Designing a minibinder against a bacterial haloacid dehalogenase

A histidine, with two tyrosines close by on the same helix, marked the binding site on this bacterial haloacid dehalogenase. Around it lay a small hydrophobic patch and many charged residues, which a 75-residue minibinder met mainly through its third and fourth helices. All structures and binding effects here were predicted by computer, not measured in a laboratory.

Target: MDLAAIAFDVNGTLIEIRTDDHSQDAFRAVGHYLTYQGIDLRRHHLSELYFDRLKAQQRNSPEAHPEFDGPGIWRSIVEDFASDYTRRLPPQRLAELPLTLAEIYRGVSRRKLKLYPHVRSTLRVLREHFPLAVVSDGQSSYARGELHKVGLTEFFHPIVVSGDHGFRKPDRRLFQFALDGMGVPADKTLYVGNDMHRDIFGAQEAGLRTVMYDSDQGTKEHHGCRPDHRITDFRDLLGLVGL

Starting binder: MTIEERFKAVFGLTDEELFAILYGGDADLAERAARKALRKALDAADDDESTDEQRRRVGEIVELVALLLRAAYRR

Trial 1. The binder changed from I to F at position 21, A to S at 27, V to L at 58 and E to R at 60; predicted binding was greatly diminished. Binder A27 had rested against target K149, V58 against target H32 and E60 against target Y36, while I21 had no lasting contact. The variant could not be placed reliably on the target, so no single change could be blamed, and it was dropped.

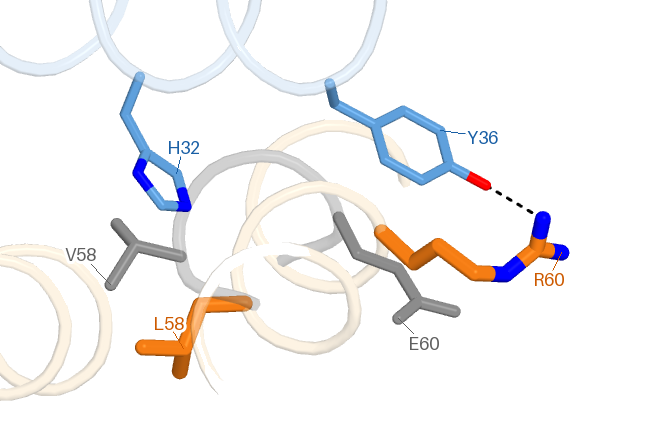
E to R at position 60 and V to L at 58 beside target H32 and Y36, with old side chains gray, new ones orange and target residues blue. Each close-up shows one of several predicted models, with close polar atoms joined by dashes; the text counts only contacts that most of the models share.

Trial 2. The expected effect on affinity of G to K at position 24 and V to T at 58 was beneficial, and both were kept. Position 24, in helix 2, made no steady target contact either way. In helix 4, T58 leaned on target H32 as valine had. A similarly sized but more polar side chain may have suited the histidine, though neither change was tested alone.

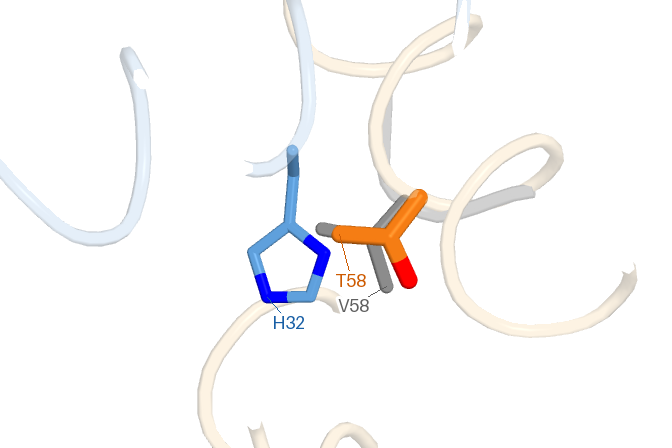
V to T at position 58 beside target H32.

Trial 3. The model suggested that G to W at position 59 left affinity far lower than before, and glycine stayed. This helix 4 glycine had only grazed target H32, Y33 and Y36. Tryptophan pressed against target H32, T35 and Y36, the binder shifted, and its E31 lost a salt bridge to target K149. Despite new contacts elsewhere, the ring probably needed more room than the interface offered.

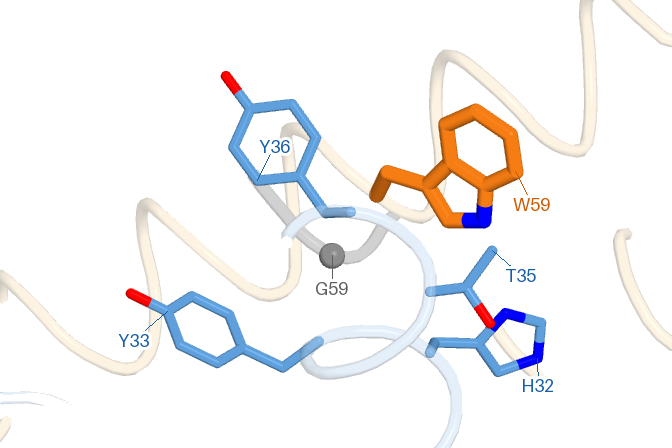
G to W at position 59 beside target H32, Y33, T35 and Y36.

Trial 4. Checked in silico, T to Y at position 58 looked like a large downgrade and was discarded. Tyrosine still lay against target H32, and binder E63 even gained a hydrogen bond to target Y36. The contacts did not explain the loss, although the ring may have been too bulky.

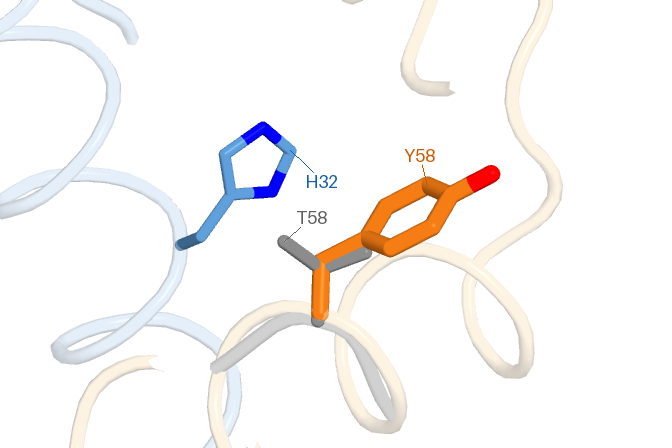
T to Y at position 58 beside target H32.

Trial 5. With D to W at position 47 and R to Q at 56, predicted binding was down against the best design so far, and neither was kept. In that design, loop residue D47 formed salt bridges with target R28 and R43 and hydrogen bonds with target H32 and R42. Tryptophan traded these for contact with target G31, H32, L41 and R42 and a hydrogen bond to target T35. Binder Q56 kept target Y36 but lost T35, and its neighbor R55 also lost contacts. Removing an acid from among arginines was a plausible cause.

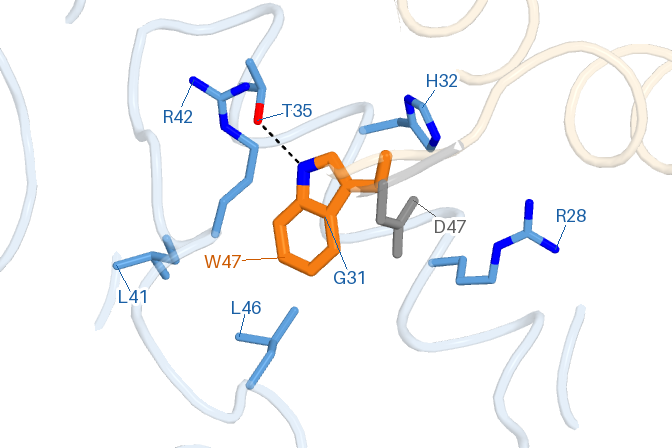
D to W at position 47 among target residues including R28, H32, T35 and R42.

Trial 6. Introducing E to D at position 63 and R to Y at 75 was predicted to leave binding intact, and the pair was not adopted. The shorter acid in helix 4 still touched target Y33 and Y36 and paired with target R93. The binder's last residue only brushed target H148 in either form.

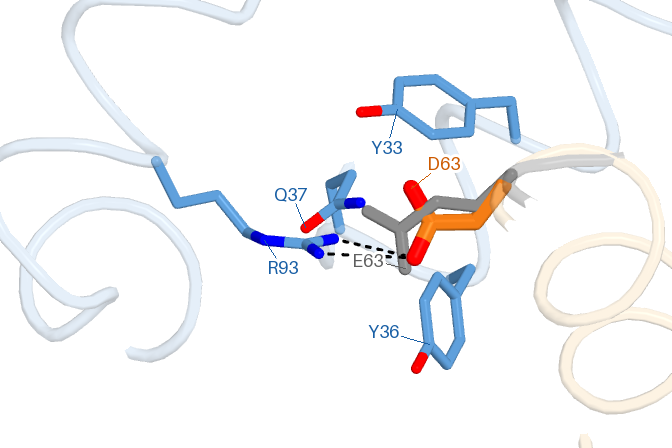
E to D at position 63 beside target Y33, Y36, Q37 and R93.

Trial 7. The binder changed from D to G at position 47; modelled binding was diminished, so aspartate stayed. Glycine lost the salt bridges to target R28 and R43, along with the hydrogen bonds, and binder R55 and R56 also lost contacts. This isolated change supported a role for the acid, though added loop flexibility may also have mattered.

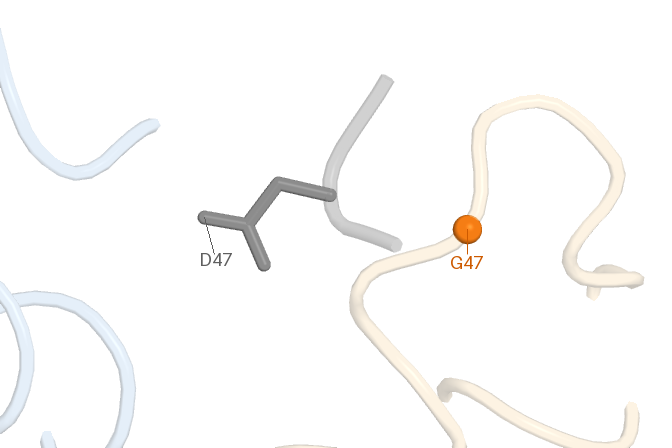
D to G at position 47, with the old binder overlaid on the new placement and no target residue near enough to draw.

Trial 8. For D to F at position 28, essentially no effect on affinity was expected, and the change was set aside. Binder D28, in helix 3, had formed a salt bridge with target K149, whereas phenylalanine found no stable partner. That bridge seemed dispensable, perhaps because binder E31 paired with the same lysine.

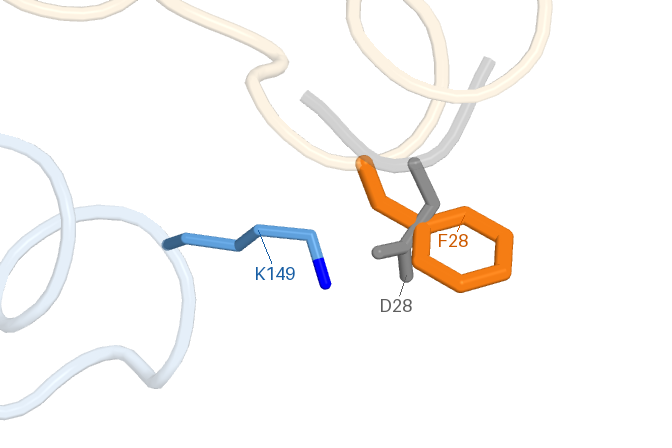
D to F at position 28 beside target K149.

Trial 9. The model suggested that D to E at position 52, G to A at 59, E to K at 60 and V to K at 65 left affinity far lower, and all were rejected. In helix 4, E60 had rested on target Y36, D52 and G59 had skimmed the target, and V65 had made no steady contact. No trustworthy placement emerged afterward. Extra positive charge near an arginine-rich surface, or crowding at position 59, might have been responsible.

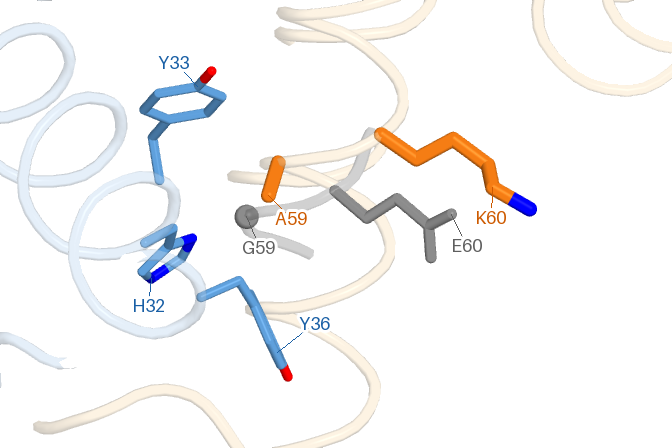
G to A at position 59 and E to K at 60 beside target H32, Y33 and Y36.

Trial 10. Checked in silico, A to V at position 45 looked like an upgrade and was carried forward. This loop residue kept its backbone hydrogen bond to target R28 and now also reached target H32. The added nonpolar contact apparently outweighed the loss of a hydrogen bond from binder R55 to the backbone of target G31.

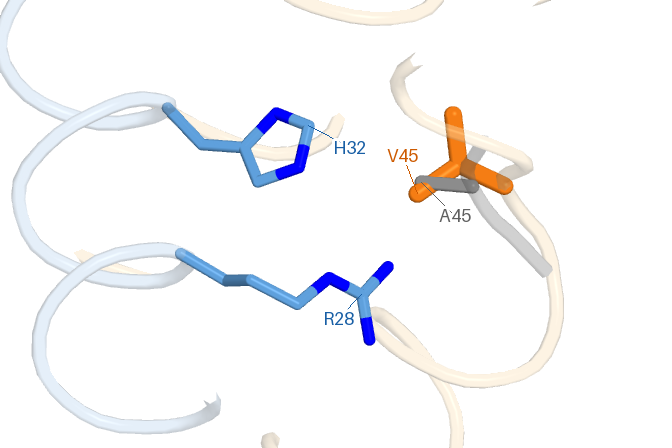
A to V at position 45 beside target R28 and H32.

Trial 11. With E to D at position 63 alone, predicted binding was flat against the best design so far, and glutamate stayed. Aspartate again preserved the contacts with target Y33, Y36 and R93, although binder Y73 slipped off target K149. Either acid seemed to serve.

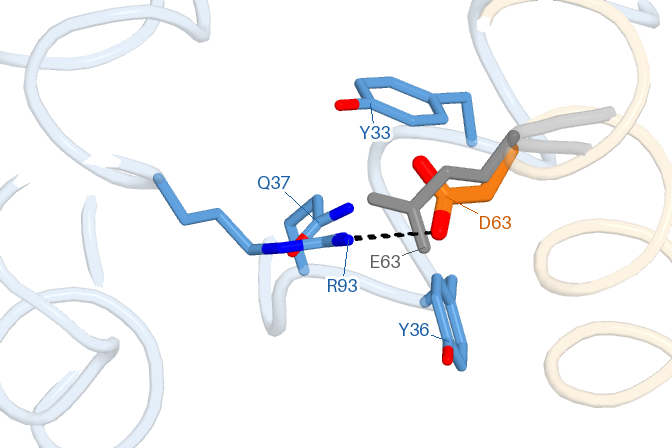
E to D at position 63 beside target Y33, Y36, Q37 and R93.

Trial 12. Introducing R to Q at position 55 was predicted to lower binding, so arginine remained. Both residues lay against target H32, T35 and R42 from helix 4. Glutamine exchanged a hydrogen bond to target T35 for hydrogen bonding to H32 and removed a positive charge near target R42. That relief might have been expected to help, so the contacts left the loss unexplained.

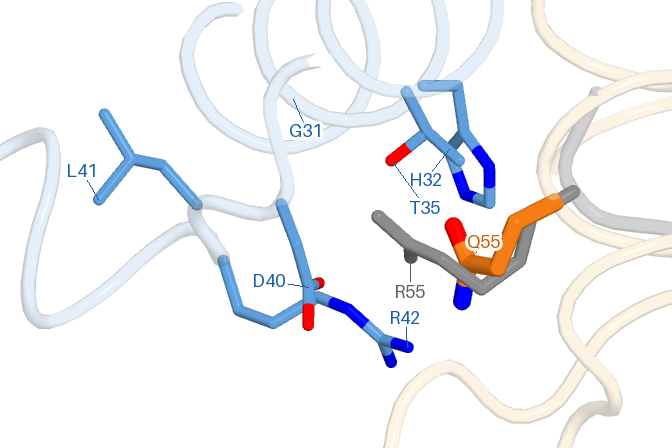
R to Q at position 55 among target residues including H32, T35, D40 and R42.

Trial 13. The binder changed from F to M at position 7, A to R at 9, A to E at 44 and D to L at 52; computed binding was enhanced, and all were kept. Positions 7 and 9 in helix 1 and 44 in helix 3 had no lasting target contact. Binder D52 had grazed target T35 and R42, whereas L52 settled against target D40. Binder Y73 gained contact with target R110, L113 and E146, while binder A72 lost a hydrogen bond to target H148. Removing an acid near target D40 may have helped, but this was not isolated.

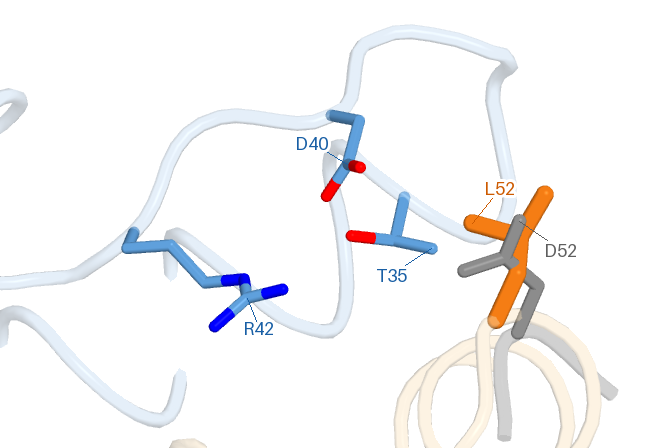
D to L at position 52 beside target T35, D40 and R42.

Trial 14. The expected effect on affinity of L to H at position 42, D to E at 47, D to Q at 48 and E to W at 63 was strongly detrimental, and none was kept. Binder W63 lost the salt bridge to target R93. In helix 3, H42 lost contact with target D25, and R39 lost its salt bridge to that residue. In the loop, E47 kept its salt bridges but not its hydrogen bond to target H32, V45 also left that histidine, and Q48 stayed peripheral. Any of these losses could have contributed.

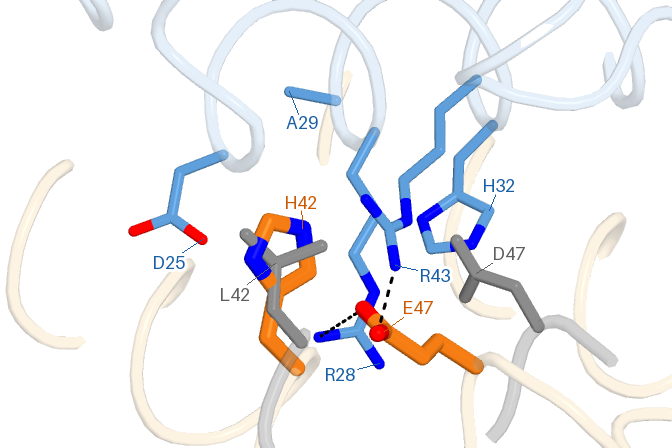
D to E at position 47 and L to H at 42 beside target D25, R28, A29, H32 and R43.

Trial 15. The model suggested that L to F at position 42 and A to L at 72 left affinity about where it was, and neither was adopted. Binder F42 extended its reach to target A29 and H32, and L72, in helix 4, met target K149. However, binder V45 lost target H32 and R55 no longer lay against target T35, so gains and losses may have cancelled.

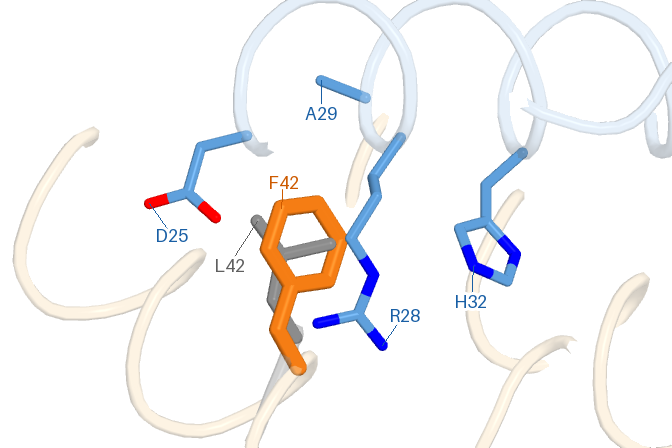
L to F at position 42 beside target D25, R28, A29 and H32.

Trial 16. Checked in silico, A to D at position 27 with L to P at 52 looked like a wash and was not retained. Binder D27, in helix 3, stayed against target K149 and added a hydrogen bond to target H148. Proline gave up target D40 and only skimmed T35. The effects were either both small or mutually offsetting.

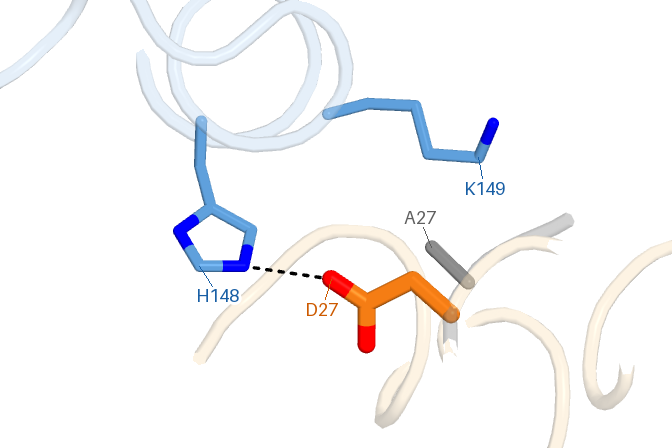
A to D at position 27 beside target H148 and K149.

The best design overall came from trial 13 and included the changes from trials 2 and 10. It had a confidently modelled interface and was predicted to bind far better than the start.

Final binder: MTIEERMKRVFGLTDEELFAILYKGDADLAERAARKALRKALDEVDDDESTLEQRRRTGEIVELVALLLRAAYRR

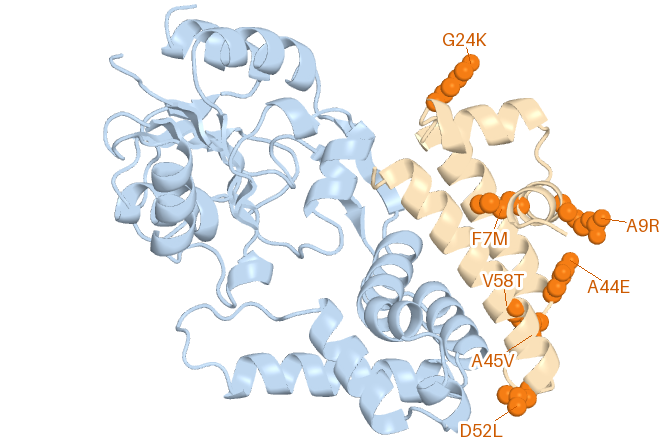
The final complex, with the target pale blue, the binder pale orange and side chains that differ from the start as orange spheres.

The predictions favored a binder that surrounded target H32 with compact side chains at 45 and 58, aspartate at 47 and arginine at 55, which in the final design also paired with target D40. Charges were largely complementary: binder acids at 31, 47 and 63 met basic target residues, while binder arginines at 39, 70 and 74 met target D25 and E103. Binder L38, L42, V62, A66 and Y73 supplied nonpolar contact, although most were never varied. The predictions tolerated a shorter acid at 63 and loss of the acid at 28. They disfavored large rings at 58 or 59, loss of the acid at 47, and glutamine in place of arginine at 55.